The target is a protein from Pseudomonadota that contains a putative pyridoxamine 5'-phosphate oxidase domain. The site spans a set of strands and the helices and loops beside them, and the binder is a 78-residue minibinder with three helices.

Target sequence: MNPPQAVRIDDELARFIGGEVSISVGSCDAARLPNLTRGFGCRVCDGHERIRIFVSRAQSRAVLADLATNRRIAVVFTLPATHRTVQFKGTDARVLSLADGDLECVRRYREGFVAHLAALGFGADTVAHMVGCPDDELAAIEFTPDAAFTQTPGPRAGQPLRQP

Starting binder sequence: MKYHHLKYLLEAFAFVAPSKYMEGDIEAKKIFRDKFKDQLKAVKKELEEILKNGEYFSEKEKENLEYMLKEIKKLLKL

Predicted structure:
């Protein structure tokens, strides 16, 4: 029996991916050509059953086109201070306009990420530029995670995330 | 840490996680490697410089950077 286990997002994991993590969103087209974009925050929704990521439409055109075609998504969250890395995958990704609370989530994410990287010695203006985009460019991508992996450097990297 | 180190460190995590996902699919890994070859080479060079210059702040960070470098080298050699 080798199907991916059902993904559960407990409170600790929800705090991790909703926190001060670097977010990478990946997709691919029918030829398996990959595309990547940056996420600007994350909310765990619907009783922890769905993951909602914010992206810039202008920076994400190829990713959004792939998702419109096949809805397959991979999202990687990495905490810069520890390198703890978790990857989620889904097959039902949808692109949505921002909902109530989303813009505040993005703003808090930007402030927190800038502060986190400043504590690691990275200049605040540089980090703010890296994770900034005009508010009117923001879109949400929401999906149900159907697989999760640890990608933290080490002997367990690439293995399914441990779930009860 | 310098500004360009931050950029390449974040890109290293973005590249290694997807490549591990494609285990057992050599064709997919080669397509990924080919599309991102220049970025992978830049990340490789930056990780080598960080490790050579001792620009990490713990032994655990050093080990993690060595792991990332090893994985990027594997991907580039496909």
């Amino acid at each position: 029996m080798n199907p991916p286990q059902a993904v559960r997002i407990d409170d600790e994991l929800a705090r991790f991916i909703g926190g001060e993590v670097s977010i990478s969103v990946g997709s691919c087209d029918a030829a398996r050509l990959p595309n990547l974009t940056r996420g600007f925050g994350c909310r765990v929704c619907d009783g922890h059953e769905r993951i909602r990521i914010f992206v810039s439409r202008a920076q994400s055109r190829a990713v959004l086109a792939d998702l419109a075609t096949n809805r397959r998504i991979a999202v990687v969250f990495t905490l810069p201070a520890t390198h703890r890395t978790v990857q989620f995958k889904g097959t039902d990704a949808r692109v949505l306009s921002l909902a109530d609370g989303d813009l505040e989530c993005v703003r808090r994410y930007r402030e927190g990420f800038v502060a986190h990287l400043a504590a690691l010695g990275f200049g605040a203006d540089t980090v703010a530029h890296m994770v900034g985009c005009p508010d009117d460019e923001l879109a949400a991508i929401e999906f149900t995670p159907d697989a999760a992996f640890t990608q933290t450097p080490g002997p367990r990297a690439g293995q399914p995330l441990r779930q009860p | 840490m310098k500004y360009h180190h931050l950029k390449y460190l974040l890109e290293a995590f973005a590249f290694v996680a997807p490549s591990k996902y494609m285990e057992g699919d050599i064709e997919a890994k080669k397509i990924f490697r080919d599309k991102f070859k220049d970025q992978l080479k830049a990340v490789k060079k930056e990780l080598e410089e960080i490790l050579k210059n001792g620009e990490y702040f713990s032994e655990k960070e050093k080990e993690n950077l060595e792991y990332m470098l090893k994985e990027i080298k594997k991907l580039l050699k496909l």

At the start, the binder's first helix runs from a hydrophobic patch at target Leu117, Phe122 and Met130 onto the strands. Its second helix lies along target Arg32 to Leu36, and its third meets target His83 and Pro153. All structures and binding effects here are model predictions, so experiments might show something different. Each round makes one mutation in the working design, the best variant so far, and is judged against it.

What does M68Y do in the binder's third helix? It is computed to be strongly favorable. Binder Met68 touches only target Pro153, whereas the tyrosine lies against both Pro153 and His83 and forms a hydrogen bond to the histidine. A broad, flat ring probably suits these two cyclic side chains better than a flexible chain does. Elsewhere, binder Tyr3 reaches target Met130, and binder Phe13 reaches target Ser22 and Pro80. M68Y enters the working design.

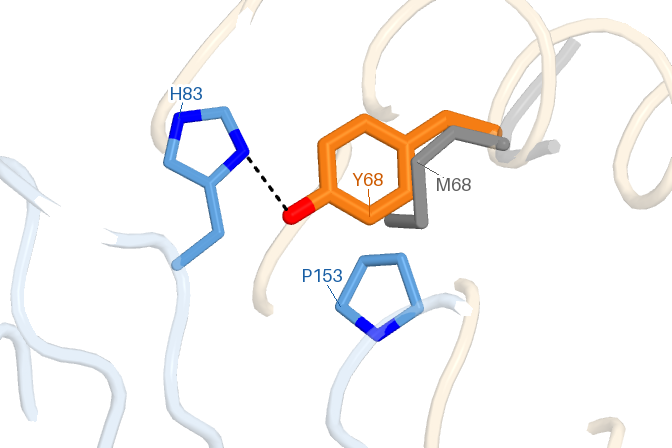
M68Y is shown with the old side chain in gray, the new one in orange, and target His83 and Pro153 in blue. Dashes in these pictures mark polar contacts in a single prediction; the text counts only contacts that most of the models share.

How does L65Y fare, one turn earlier in that helix? It is computed to be neutral and is not kept. Binder Leu65 only grazes target His83, and the tyrosine makes fuller contact with it. Among other small changes, binder Glu61 loses its own contact with His83, so gains and losses may cancel.

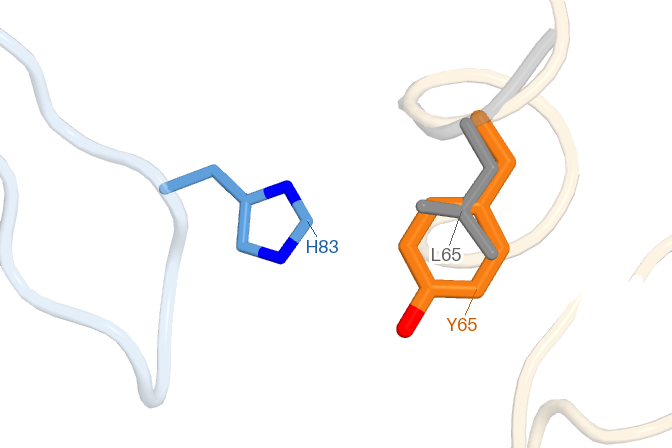
L65Y is shown beside target His83.

What happens with M1A, at the binder's amino terminus? The computed effect is neutral, and Met1 stays. Neither methionine nor alanine holds a consistent contact with the target in this comparison, which suggests that little depends on this side chain.

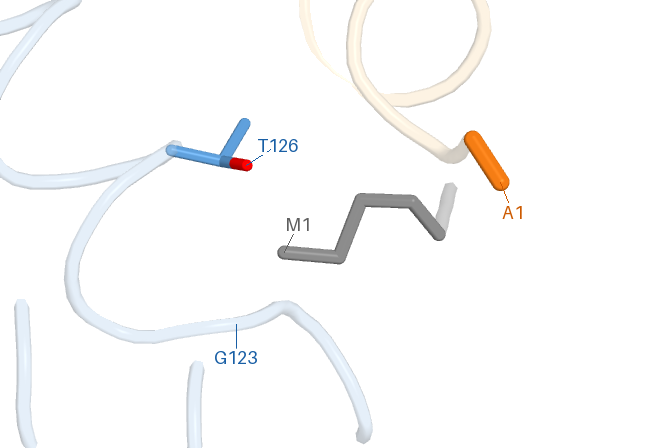
M1A is shown with target Gly123 and Thr126.

What is the effect of Y21G in the first helix? The mutation is computed to be favorable. Binder Tyr21 rests against target Lys89 and hydrogen-bonds to it, while the glycine only brushes target Gln87, Lys89 and Gln151. Binder Pro18 gains contact with target Val76, and binder Phe13 loses target Ser22. These contacts do not clearly explain the gain, though removing a bulky ring may let the helix settle against the strands. Y21G is carried forward with M68Y.

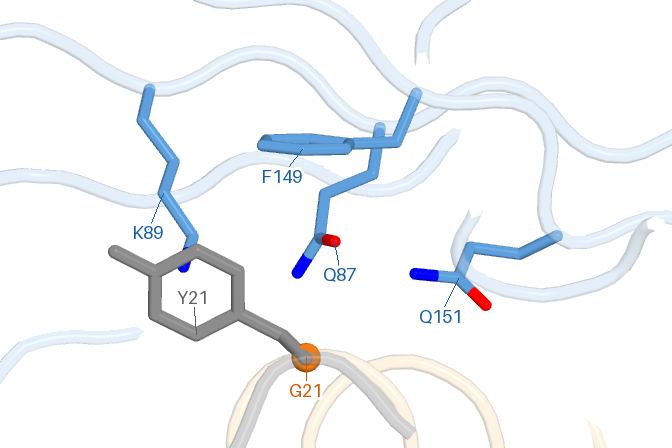
Y21G is shown among target Gln87, Lys89, Phe149 and Gln151.

How does the third helix respond to E61D? The change is computed to be strongly unfavorable, so Glu61 remains. The glutamate lies against target His83, and the shorter aspartate forms a hydrogen bond to it instead. The whole binder shifts, and although it picks up contacts with target Gly26 and Phe149, its Leu6 comes away from target Leu117, Phe122 and Val127. The shorter side chain may favor a placement that sacrifices hydrophobic packing elsewhere.

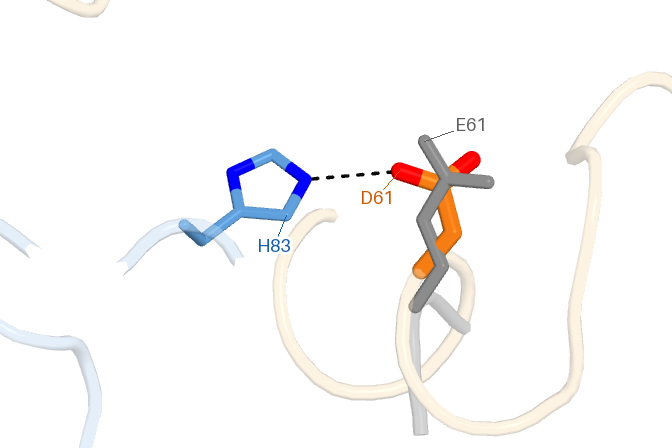
E61D is shown next to target His83.

What does Y68M do now that the binder carries Gly21? Returning to methionine is computed to be strongly unfavorable. It keeps the contact with target Pro153 but gives up His83, and binder Phe13 also loses target Pro80 and His83. A new hydrogen bond from binder Tyr67 to the backbone of target Gly154 does not make up the difference. Tyr68 is retained, its ring apparently helping to organize the packing around the histidine.

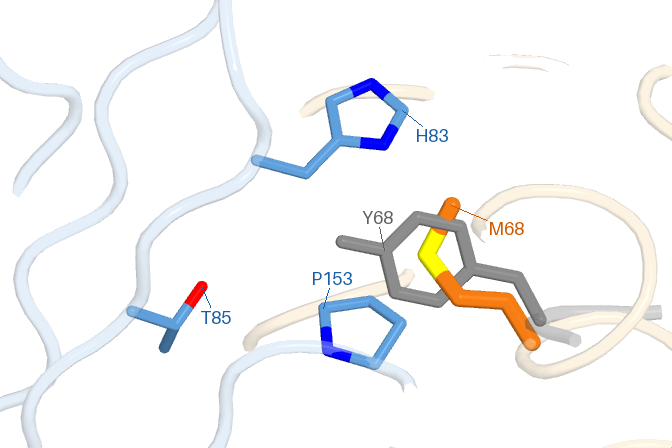
Y68M is shown with target His83, Thr85 and Pro153.

What about Y68D, which puts an acid at the same position? It is computed to be strongly unfavorable and is set aside. Binder Tyr68 spans target His83 and Pro153, but with aspartate the binder cannot be placed reliably, so there are no new contacts to interpret. A short, charged side chain is plausibly a poor substitute for a ring, offering less surface and costing more to take out of water.

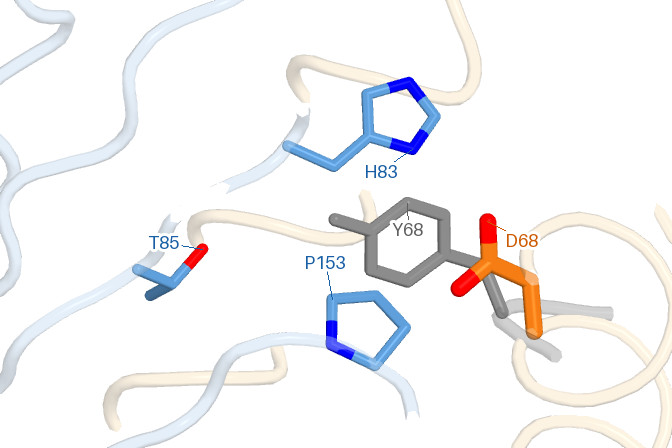
Y68D is shown with target His83, Thr85 and Pro153.

What follows from F13Y, which adds a hydroxyl in the first helix? The result is computed to be strongly unfavorable, and Phe13 stays. The phenylalanine nestles among target Thr78, Pro80 and His83, whereas the tyrosine leaves them and makes only glancing contact with target Gln151. The original spot may lack either room or a hydrogen-bond partner for the hydroxyl.

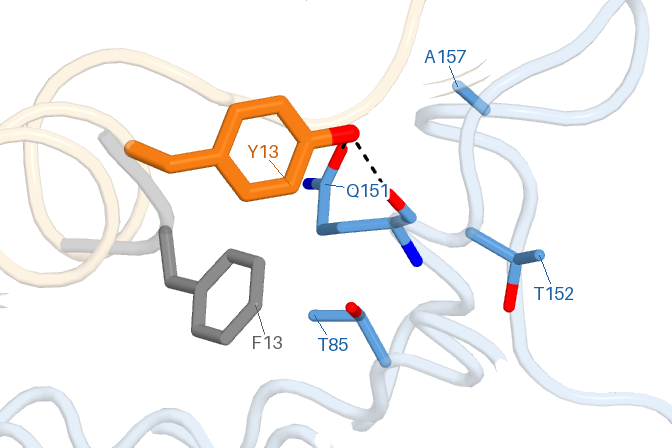
F13Y is shown with the old binder laid onto the new pose, alongside target Thr85, Gln151, Thr152 and Ala157.

How does L6M fare near the start of the first helix? It is computed to be neutral, leaving the working design as it is. Binder Leu6 sits against target Leu117, Phe122, Val127 and Met130. Methionine covers much the same patch, trading Leu117 for Thr126, as might be expected of a flexible hydrophobic side chain of similar size.

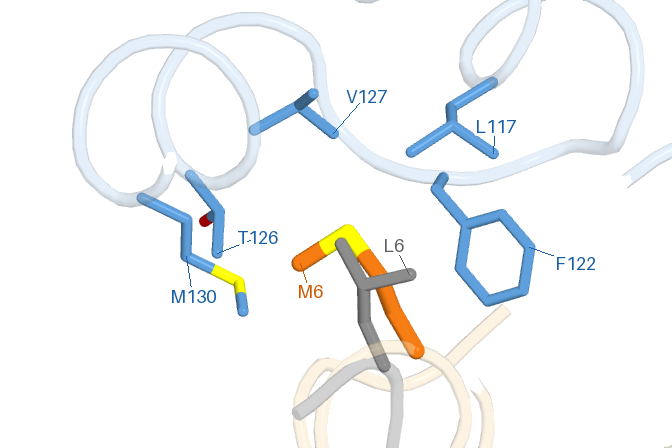
L6M is shown among target Leu117, Phe122, Thr126, Val127 and Met130.

What does F57K do in the loop before the third helix? This mutation is computed to be strongly unfavorable and is dropped. Binder Phe57 contacts target Ala81 and Leu120, while the lysine scarcely reaches Leu120. Binder Leu6 also loses target Val127. Both of the ring's partners are nonpolar, so a charged side chain probably gives up hydrophobic packing with nothing in return.

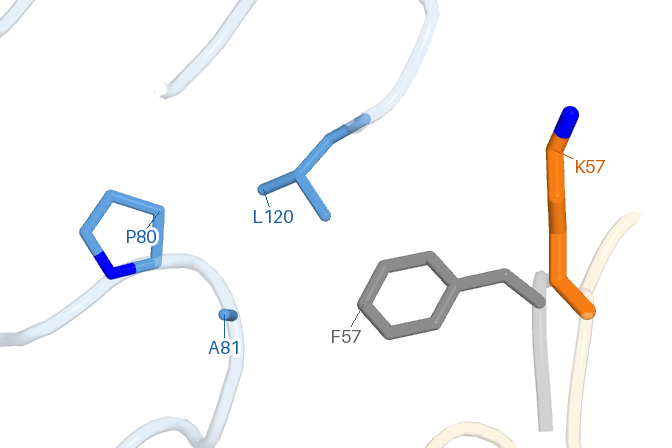
F57K is shown with target Pro80, Ala81 and Leu120.

What happens when L6Y brings a ring to the hydrophobic patch? The computed effect is unfavorable, so Leu6 is kept. The tyrosine touches target Phe122 and Thr126 but misses Leu117, Val127 and Met130, all of which the leucine reaches. Binder Lys7 picks up target Met130 and binder Phe57 picks up target Phe122, without restoring the balance. A rigid ring with a polar tip seems to fit this patch less well than leucine or methionine.

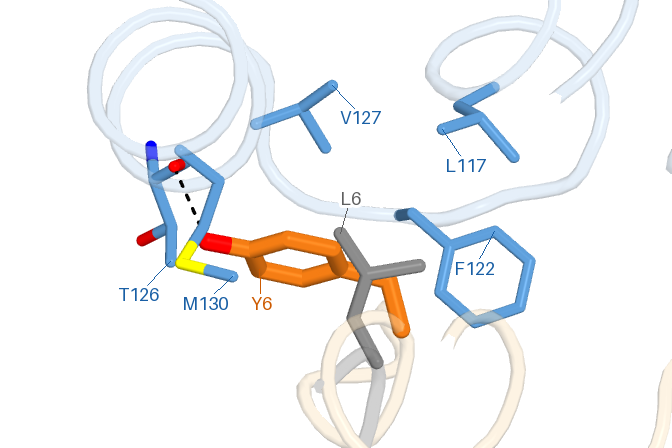
L6Y is shown among target Leu117, Phe122, Thr126, Val127 and Met130.

How does Y68R, with its long basic side chain, compare? It is computed to be unfavorable, though less so than methionine or aspartate, and Tyr68 stays. The arginine keeps target Pro153 and adds a hydrogen bond to target Thr85, but no longer lies against His83. Binder Asn64 also loses its hydrogen bond to that histidine, and binder Phe13 loses target Pro80. The new polar contact may compensate in part for the missing ring.

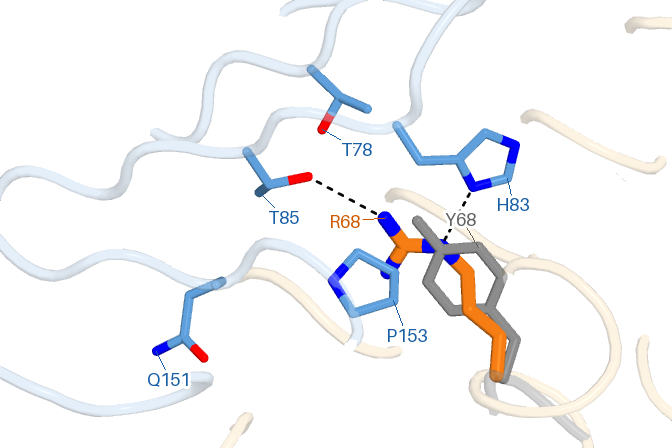
Y68R is shown with target Thr78, His83, Thr85, Gln151 and Pro153.

What is the effect of P18F within the first helix? It is computed to be favorable. Binder Pro18 contacts only target Val76, while the phenylalanine spreads across target Ser24, Val25, Gly26, Leu36, Ala74 and Val76. Binder Phe32 gains target Leu36, and binder Leu6 loses target Val127. The wider packing need not be the cause: proline lacks the backbone amide hydrogen that a regular helix uses, so replacing it may help in itself. P18F joins Y21G and M68Y in the working design.

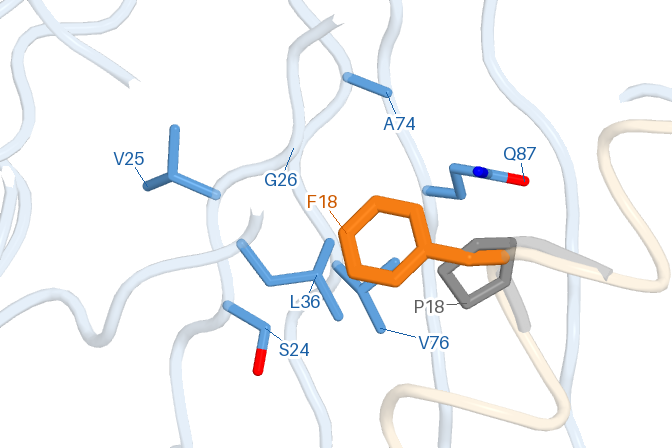
P18F is shown against target Ser24, Val25, Gly26, Leu36, Ala74, Val76 and Gln87.

What does D25N do in the loop after the first helix? The change is computed to be neutral and is not adopted. Binder Asp25 forms a salt bridge with target Arg32, which the uncharged asparagine only skims. The bridge seems to contribute little, as is common when water competes for both charges.

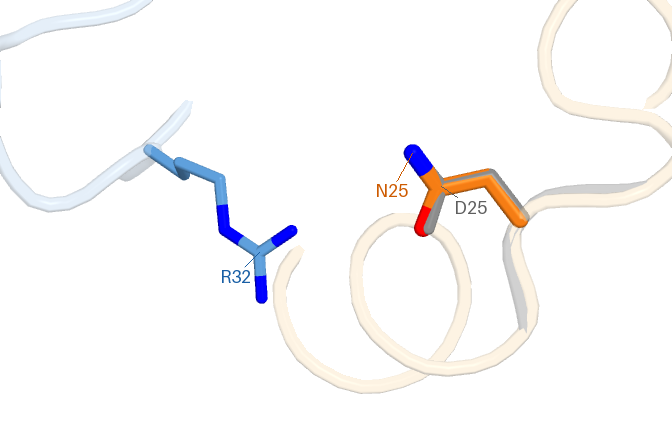
D25N is shown beside target Arg32.

How does K20A affect the first helix's fit? It is computed to make no appreciable difference, and Lys20 remains. The lysine leans on target Ala157, whereas the alanine has only a faint contact with target Gln151. That packing is apparently dispensable, or its loss is offset by alanine's preference for helices.

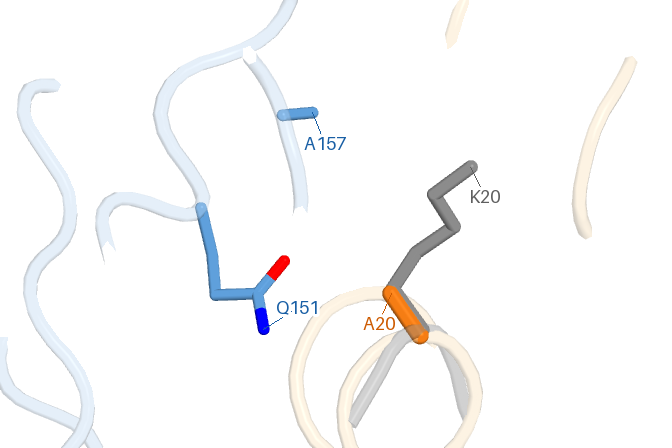
K20A is shown with target Gln151 and Ala157.

What about M1I, a branched side chain at the amino terminus? The computed outcome is neutral, so the working design is unchanged. In this comparison binder Met1 touches target Phe122, and isoleucine touches both Gly121 and Phe122. Together with the alanine result, this suggests a tolerant position whose contacts carry little weight.

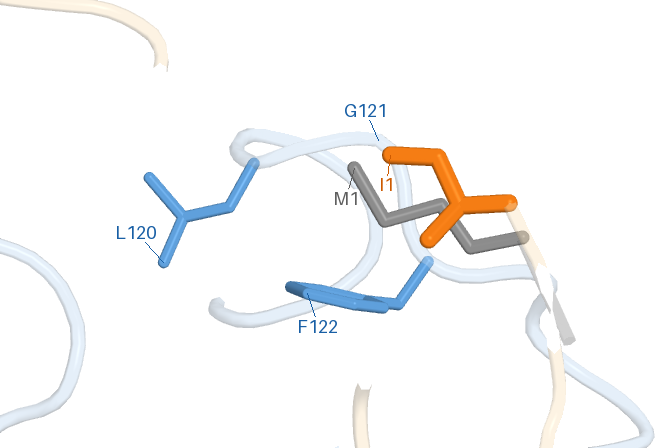
M1I is shown with target Leu120, Gly121 and Phe122.

What follows from A17L, where the first helix faces the strands? It is computed to be unfavorable, and Ala17 is retained. The alanine contacts target Val76 and Gln151, and leucine keeps both while adding Thr85. Binder Phe13, one turn away, loses target Pro80, so the extra bulk may disturb the seating of that neighboring ring.

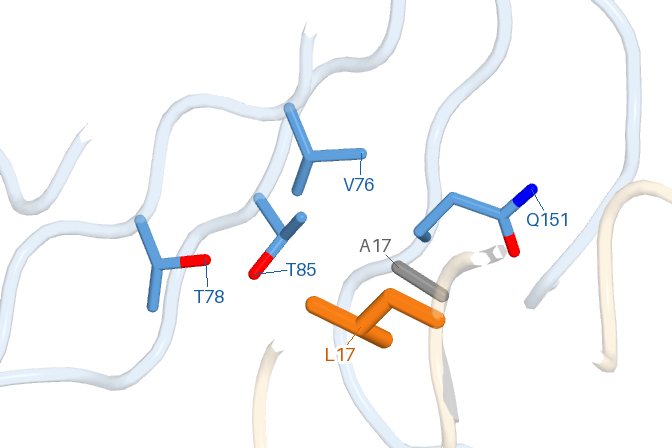
A17L is shown among target Val76, Thr78, Thr85 and Gln151.

What does F18A do at the adjacent position? It is computed to be neutral, and Phe18 stays. The ring's broad contact with the strands disappears, leaving an alanine that just grazes target Gln87. Meanwhile, the backbone of binder Ala17 gains a hydrogen bond to Gln87, and binder Leu6 regains target Val127. Because alanine does about as well as phenylalanine, the benefit of P18F may come mainly from removing proline, although these new contacts could also be compensating.

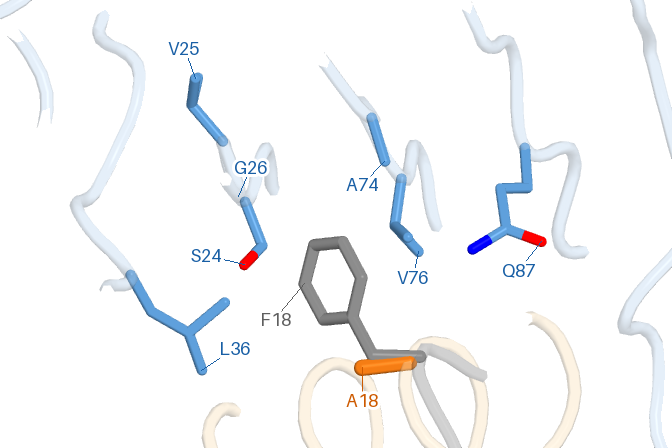
F18A is shown against target Ser24, Val25, Gly26, Leu36, Ala74, Val76 and Gln87.

The best design of the series carries P18F, Y21G and M68Y. The combination is computed to be strongly favorable relative to the start, and its interface is predicted with confidence.

Final binder sequence: MKYHHLKYLLEAFAFVAFSKGMEGDIEAKKIFRDKFKDQLKAVKKELEEILKNGEYFSEKEKENLEYYLKEIKKLLKL

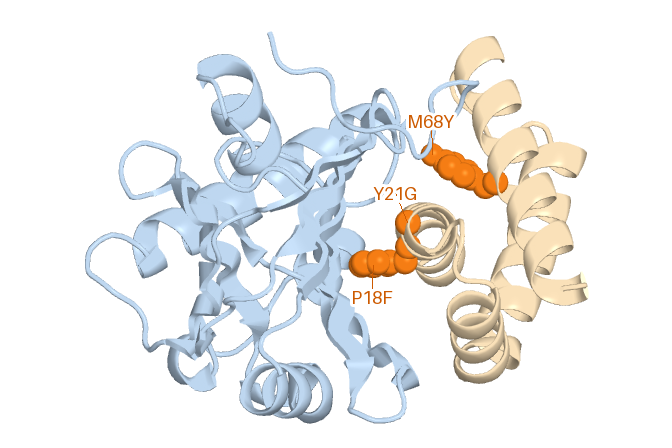
The final complex is shown with the target in pale blue, the binder in pale orange, and the side chains that differ from the start as orange spheres.

For this target, the predictions favor aromatic packing around His83 and the nearby loops. Binder Tyr68 spans target His83 and Pro153, binder Phe13 sits among target Thr78, Pro80 and His83, and binder Phe57 covers target Leu120. They also favor leucine or methionine at binder position 6, against target Phe122 and Met130, and glutamate over aspartate at position 61. Where the first helix crosses the strands, they prefer small residues at 17 and 21, with the backbone of binder Gly21 hydrogen-bonding to target Lys89 in the final model, and phenylalanine or alanine in place of proline at 18. Binder Ile31, Phe32, Lys35 and Phe36 line target Arg32 to Leu36, but their preferences are untested.

Binder positions 1, 20, 25 and 65 tolerate the mutations tried. The predictions argue against losing the ring at 68, adding a hydroxyl at 13, placing lysine at 57 or tyrosine at 6, and adding bulk at 17 or 21. An extra contact alone is a poor guide to better predicted binding, especially when it displaces existing packing.